Scientist: The target is a META domain-containing protein from a Flavobacteriales bacterium, and the binder is a 90-residue minibinder. Where do they meet?

Colleague: Mainly along an exposed target strand and the strands beside it. The structures and binding effects are all predictions from computer models, not measurements.

Scientist: Here is the target: MKTTSIALLLLITLTANKCVNKAGPDLAAMKEKKWVVETLNGLRPELPDGAERPWLKLAGDQLQGFGGCNSLMGSYVLDGEKLSFSGIGSTKKYCEGIQPTENAVKEMLGKVDSFKLDGDQLRLLGSGKELAALRGE

And the starting binder: GYYEEEEMEVYFYDEDTGEEILFFVKRYMSYDEENDEYYYELELESDDGDYEFEFLHKGKEDLSAEELLEKYFDMIKRLSGKNFELVYLN

The two are predicted to dock like this:
């Protein structure tokens, strides 16, 4: 029976091709850009009509952002595909209807450990899960 | 795990205006025994009502409200746009 030989050869060639390196993320395209939050944990944030959506920016060596109500600041470490945020600080205004979204943004930032970048789409990952999807402006 | 609260008061001196502003500082801490990590929230509110800040920090160390305040003081200056200096009451 000769049918198994063809399937085995295809598996061998597929595994060999997985060693081809792709270009790393374009850090220039990622930095100094306003990344607007589209989803948190796969869900579009609920915001009042006319509210500014949360966003993040990697400005120099610092995180800058907007949680929906308050400005955010912090630090980030970017090493290859690894990304982490630390020391998230904000002003503490209360905005009706926005607080759950802003809290979710802050919580997400504390959990991020990596990212994927595809053109103007940035996905932030933590423990193998997508925590947020953002679009570049 | 366990939970603690700590409060303190400090003055911020505004080097540009010469004002001293009283701040109430509150530290919330929870300890996750499973992962051996401390989770902190540090809240600041000025007596005059003009300023309010929050900082979220995690780490392996048990940090006091004063230690967290000192750690985030440069960020307070950046968030407010003010040239503050710490003035302790004691």
């Amino acid at each position: 029976m000769k049918t198994t030989s063809i399937a085995l050869l295809l598996l061998i060639t597929l595994t060999a091709n997985k060693c081809v390196n792709k270009a790393g993320p374009d850090l220039a395209a990622m930095k100094e850009k306003k990344w607007v939050v589209e989803t948190l944990n796969g869900l579009r944030p609920e915001l009042p009509d006319g509210a500014e959506r949360p966003w993040l920016k990697l400005a120099g060596d610092q995180l800058q952002g907007f949680g929906g109500c308050n400005s955010l600041m912090g630090s980030y470490v970017l090493d290859g595909e690894k990304l982490s945020f630390s020391g998230i600080g904000s002003t503490k205004k209360y905005c009706e209807g926005i607080q759950p979204t802003e809290n979710a943004v802050k919580e997400m930032l504390g959990k991020v450990d990596s990212f994927k970048l595809d053109g103007d789409q940035l996905r932030l990952l933590g423990s193998g899960k997508e925590l947020a999807a953002l679009r570049g402006e | 795990g366990y939970y603690e609260e700590e409060e303190m008061e400090v003055y911020f001196y505004d080097e540009d205006t010469g004002e001293e502003i009283l701040f109430f500082v509150k530290r919330y801490m929870s300890y996750d025994e499973e992962n051996d990590e401390y989770y902190y929230e540090l809240e600041l509110e000025s007596d005059d009502g003009d300023y309010e800040f929050e900082f979220l920090h995690k780490g392996k160390e048990d940090l006091s409200a004063e230690e967290l305040l000192e750690k985030y003081f440069d960020m307070i200056k950046r968030l407010s746009g003010k040239n503050f200096e710490l003035v302790y009451l004691n």

Colleague: The binder's fourth strand pairs through backbone hydrogen bonds with target Ile88, Ser90 and Lys92, while its helix lies against target Met73. Each mutant is compared with the baseline, the best design so far.

Scientist: Take L56E+R78Q. Binder Leu56 makes the backbone bond to target Ile88, and Arg78, on the helix, rests on target Met73.

Colleague: The pair is predicted to strengthen binding and becomes the baseline. Glu56 keeps the backbone bond, while Gln78 keeps Met73 and adds a hydrogen bond to target Gln62. That may help, but neither edit is isolated.

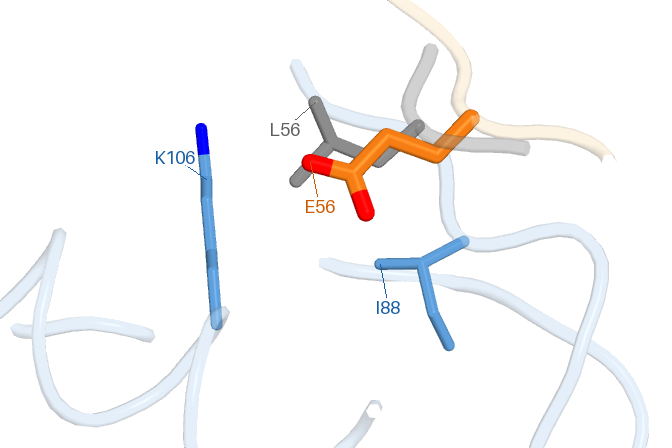
L56E near target Ile88 and Lys106, with the old side chain gray, the new one orange and target residues blue. In every panel, a dashed line is a polar contact in that particular model; the text follows the consensus of the predictions, so the two can differ.

Scientist: What about F53E+Y72E? Strand residue Phe53 touches target Thr91, and helix residue Tyr72 touches target Gly87.

Colleague: This is expected to be a far weaker binder. Glu53 still meets Thr91, but Glu72 only grazes the target. The pose slips, with binder Glu54 replacing Glu52 as the backbone partner of target Lys92. Trading two rings for charges probably removes support for the strand pairing.

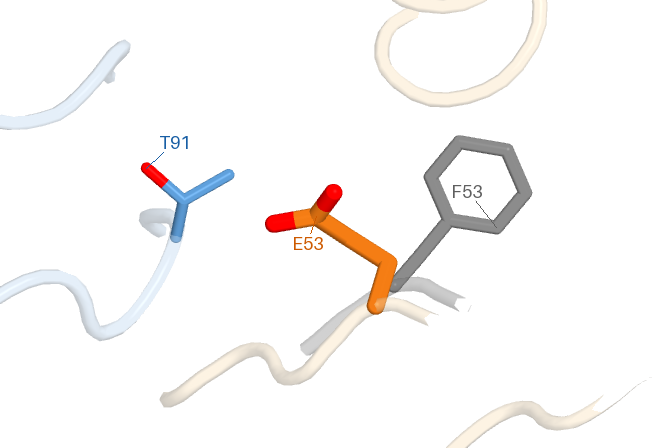
F53E by target Thr91, with the old binder laid onto the new pose.

Scientist: And F53Q+E56T, changing the ring on target Thr91 and the backbone partner of target Ile88?

Colleague: Predicted binding hardly changes, so the baseline stays. Gln53 only brushes the target strand, and Thr56 keeps the bond, which needs no particular side chain. The ring at 53 seems dispensable here.

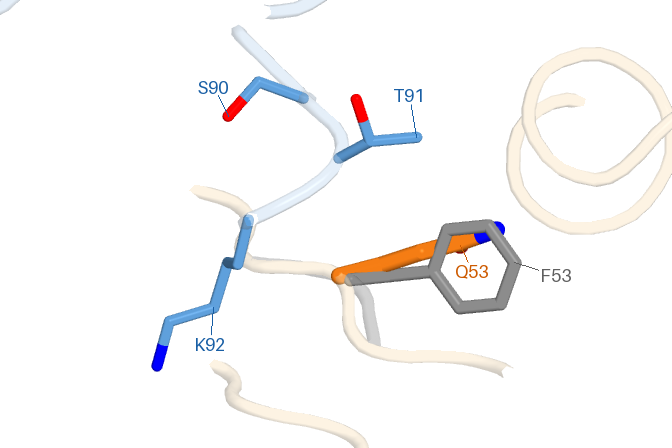
F53Q beside target Ser90, Thr91 and Lys92.

Scientist: E33D alters a binder loop residue with no lasting target contact.

Colleague: Binding is predicted to stay about level. Asp33 keeps the charge and likewise makes no steady contact.

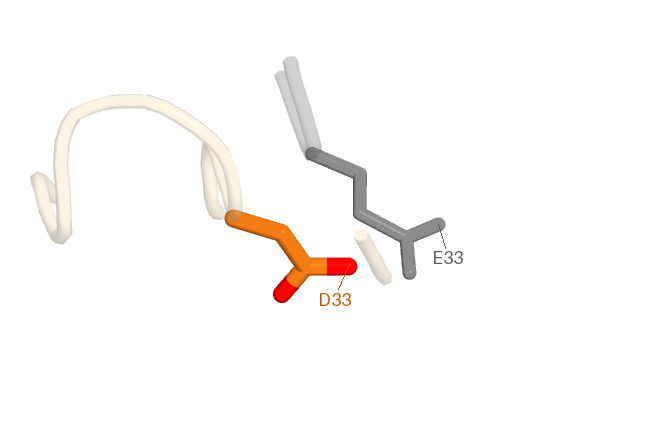
E33D, with no target residue close enough to draw.

Scientist: What does E52D do? Binder Glu52 lies against target Lys92 and pairs with its backbone.

Colleague: It should be a comparable binder, by prediction. Asp52 retains both contacts, so the extra length seems unnecessary.

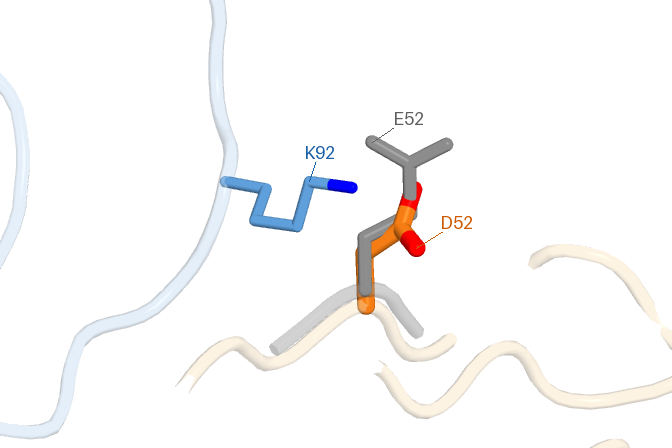
E52D next to target Lys92.

Scientist: Consider Q78E+L79I on the helix. Gln78 touches target Gln62 and Met73, while Leu79 nestles against target Ser71, Met73 and Ser90.

Colleague: Together they are predicted to weaken binding sharply, and no reliable arrangement emerges. Isoleucine branches near the backbone and may fit poorly, or the new charge may be unwelcome.

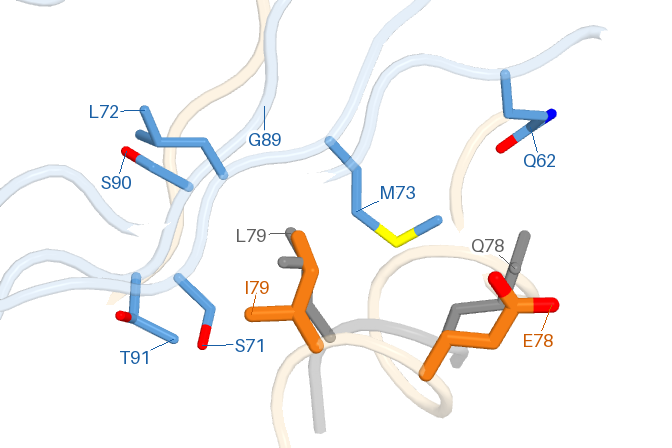
L79I+Q78E with target Gln62, Ser71, Met73 and Ser90.

Scientist: And F55L+L79V? Strand residue Phe55 covers target Gly89, and Leu79 has those same contacts.

Colleague: A much weaker binder is expected, again without a dependable pose. Both side chains shrink, perhaps leaving a gap between the proteins, though the blame can't be divided.

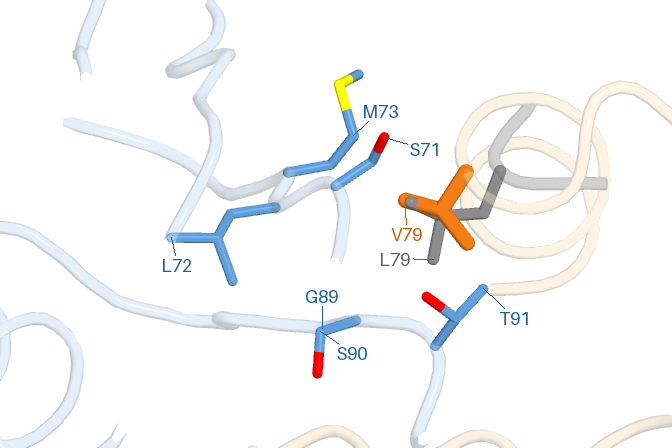
L79V near target Ser71, Met73, Gly89 and Ser90.

Scientist: Y72M+Q78D replaces the binder's ring on target Gly87 and its amide on target Gln62 and Met73.

Colleague: That is predicted to weaken binding. Met72 makes no steady contact, and Asp78 keeps Met73 but loses the hydrogen bond. Glycine exposes backbone that a flat ring can cover, so losing tyrosine may matter.

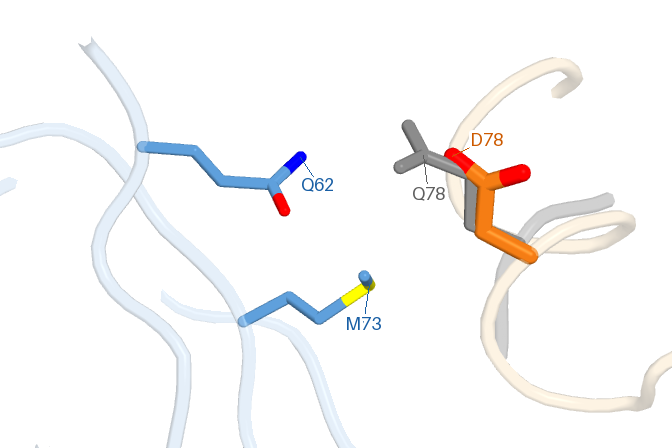
Q78D beside target Gln62 and Met73.

Scientist: How about M75R+Q78R? On the helix, Met75 lies over target Met73 and Gly74, near Gln78 and its bond to target Gln62.

Colleague: The mutant is expected to be a weaker binder. Yet Arg75 keeps the packing and adds hydrogen bonds to target Gln62, Ser75 and the Gly87 backbone, while Arg78 retains only Met73. Those bonds may not repay the cost of partly burying a charge.

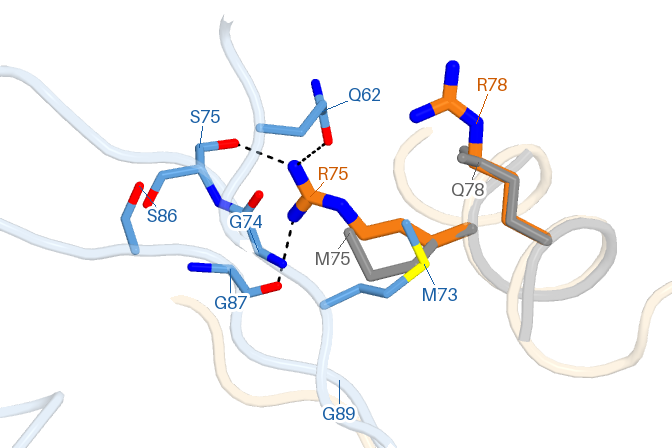
M75R+Q78R with target Gln62, Met73, Gly74, Ser75 and Gly87.

Scientist: Take E52A+L89P. Binder Glu52 meets target Lys92, and binder Leu89 sits in a loop without steady target contact.

Colleague: These edits are predicted to strengthen binding, and both carry forward. Ala52 keeps the backbone bond and packing, so no acid seems needed there. Pro89 stays off the interface, and the contacts don't explain the gain.

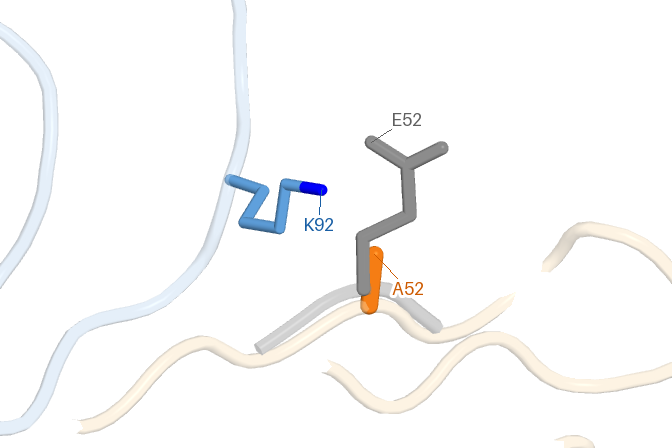
E52A against target Lys92.

Scientist: F55Y adds a hydroxyl to the binder's ring over target Gly89.

Colleague: It is predicted to weaken binding greatly. Tyr55 still covers Gly89, and binder Leu79 even gains target Leu72, so lost contacts aren't the explanation. Possibly the hydroxyl is buried without a partner.

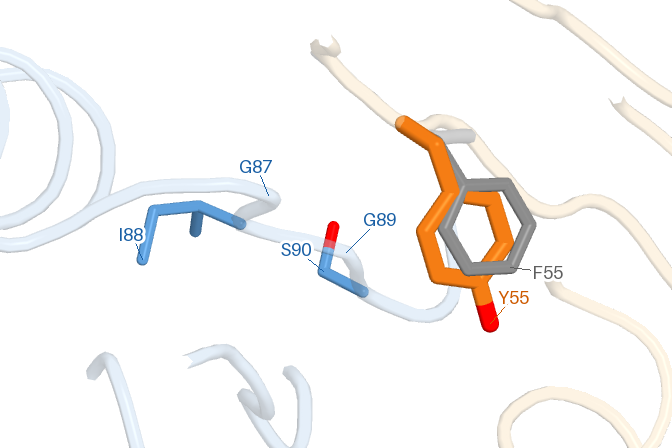
F55Y beside target Gly87, Ile88, Gly89 and Ser90.

Scientist: What about Q78R alone, replacing the glutamine that touches target Gln62 and Met73?

Colleague: Little change in binding is predicted. Arg78 keeps Met73 without the hydrogen bond, so that bond looks optional. This also suggests Arg75 was the problem in the double arginine mutant.

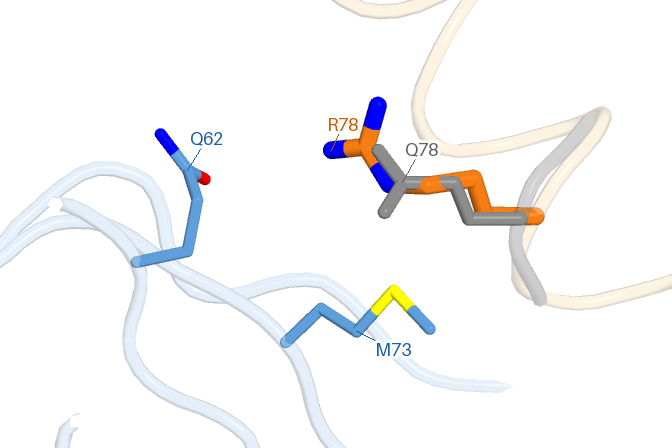
Q78R near target Gln62 and Met73.

Scientist: E66R+Q78M changes that same glutamine, plus helix residue Glu66, which has no steady target contact.

Colleague: The mutant is expected to bind about as well as the baseline. Arg66 stays clear, and Met78 rests on target Met73, apparently enough at this position.

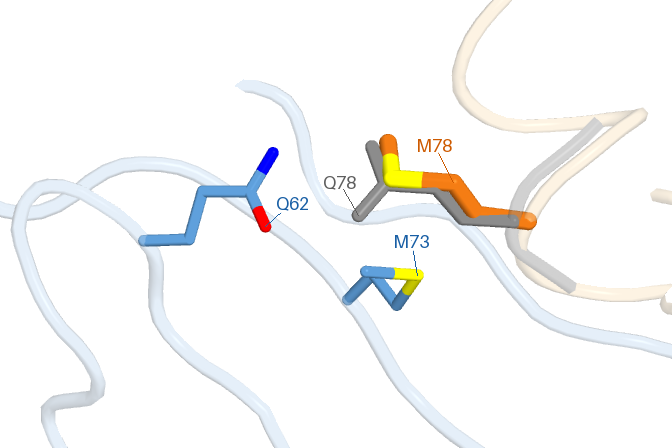
Q78M with target Gln62 and Met73.

Scientist: And F55W, where binder Phe55 lies on target Gly89?

Colleague: A stronger binder is expected, and it becomes the baseline. Trp55 spreads across target Met73, Gly87, Ile88 and Gly89 and hydrogen bonds to the Gly87 backbone. Binder Met75 also gains target Gln62. The glycines probably leave room for the broad ring, whose NH finds a partner.

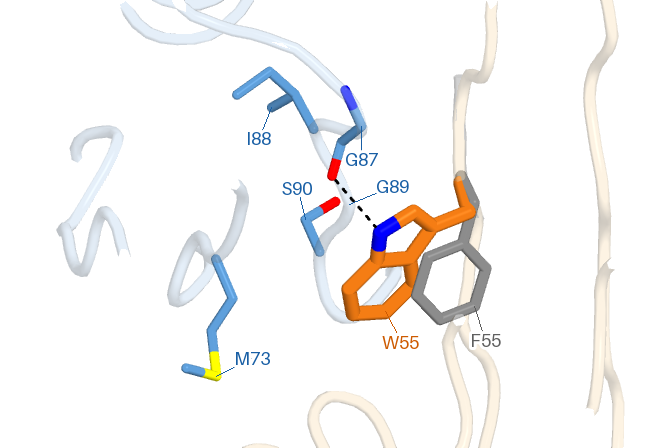
F55W with target Met73, Gly87, Ile88, Gly89 and Ser90.

Scientist: E45Q removes a charge on the binder's third strand that only grazes target Lys92.

Colleague: It is predicted to leave binding essentially unchanged. Gln45 loses that faint contact, which probably contributed little.

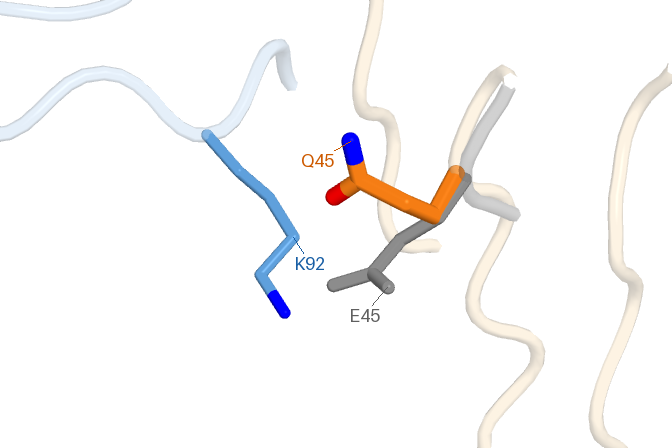
E45Q near target Lys92.

Scientist: Consider E54M+W55Y. Binder Glu54 pairs with target Ser90, touches Lys92 and forms a salt bridge with Lys106. Trp55 covers the target's glycine patch.

Colleague: This is expected to be a far weaker binder. Met54 loses only the salt bridge, while Tyr55 merely skims Ile88 and Gly89. Both may hurt, and tyrosine was already costly alone.

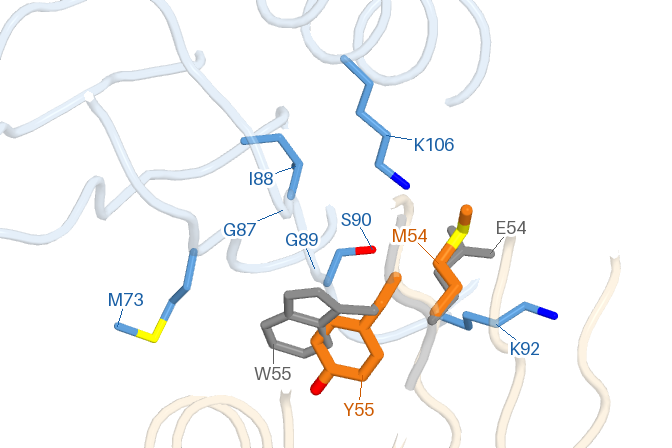
E54M+W55Y with target Met73, Gly87, Gly89, Lys92 and Lys106.

Scientist: What about E20Y+W55F? Glu20, on the binder's second strand, has no steady contact, while Trp55 reaches from target Met73 to Gly89.

Colleague: The pair is predicted to weaken binding. Tyr20 stays off the target, and Phe55 retains only Gly89. Losing tryptophan's reach is the likely cause, mirroring the earlier single edit.

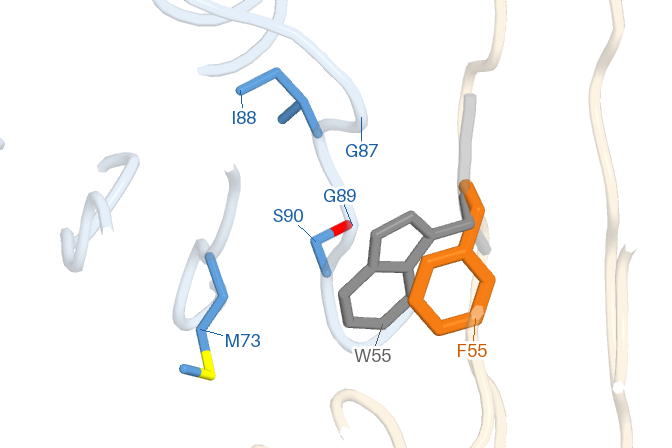
W55F beside target Met73, Gly87, Ile88 and Gly89.

Scientist: And F53M+E54K? Binder Phe53 touches target Thr91, and Glu54 bridges to target Lys106.

Colleague: The predictions point to a weaker binder. Met53 keeps Thr91 and Lys54 keeps the backbone bond, but a positive charge now faces Lys106, and binder Trp55 loses target Met73. Repulsion is a plausible cause, though it isn't isolated.

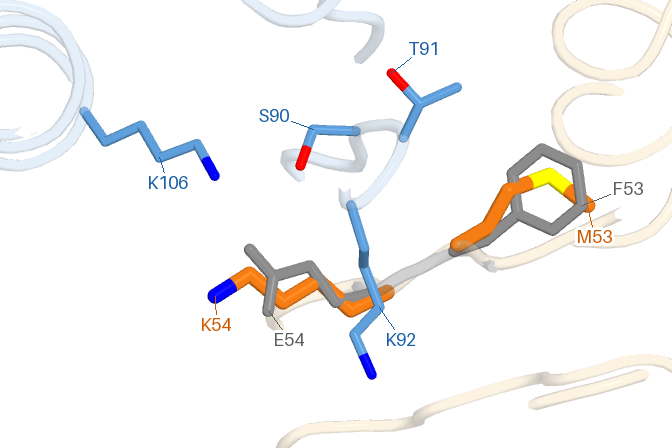
F53M+E54K with target Ser90, Thr91, Lys92 and Lys106.

Scientist: Which design comes out best?

Colleague: The one carrying E52A+F55W+L56E+R78Q+L89P. It is expected to be a far stronger binder than the start, with a confidently modelled interface.

Its sequence is: GYYEEEEMEVYFYDEDTGEEILFFVKRYMSYDEENDEYYYELELESDDGDYAFEWEHKGKEDLSAEELLEKYFDMIKQLSGKNFELVYPN

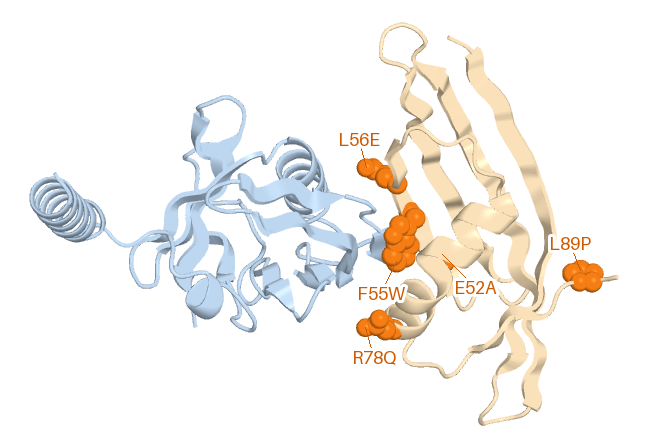
The final complex, with the target pale blue, the binder pale orange and side chains that differ from the start as orange spheres.

Scientist: So what does this target want from a binder?

Colleague: The predictions favor a strand whose positions 52, 54 and 56 pair with the backbone of target Lys92, Ser90 and Ile88. Alanine suffices at 52, and glutamate at 54 suits target Lys106. The clearest preference is tryptophan at 55, over the target's glycines. Position 53 seems more forgiving.

On the binder's helix, they favor keeping Tyr72 on target Gly87, with Met75 and Leu79 around target Met73, although those positions changed only in combinations. Position 78 accepts glutamine, arginine or methionine.

They disfavor tyrosine at 55. Less certainly, because other edits came along, they argue against lysine at 54, arginine at 75, acids at 78, isoleucine or valine at 79, and swapping both rings at 53 and 72 for charges.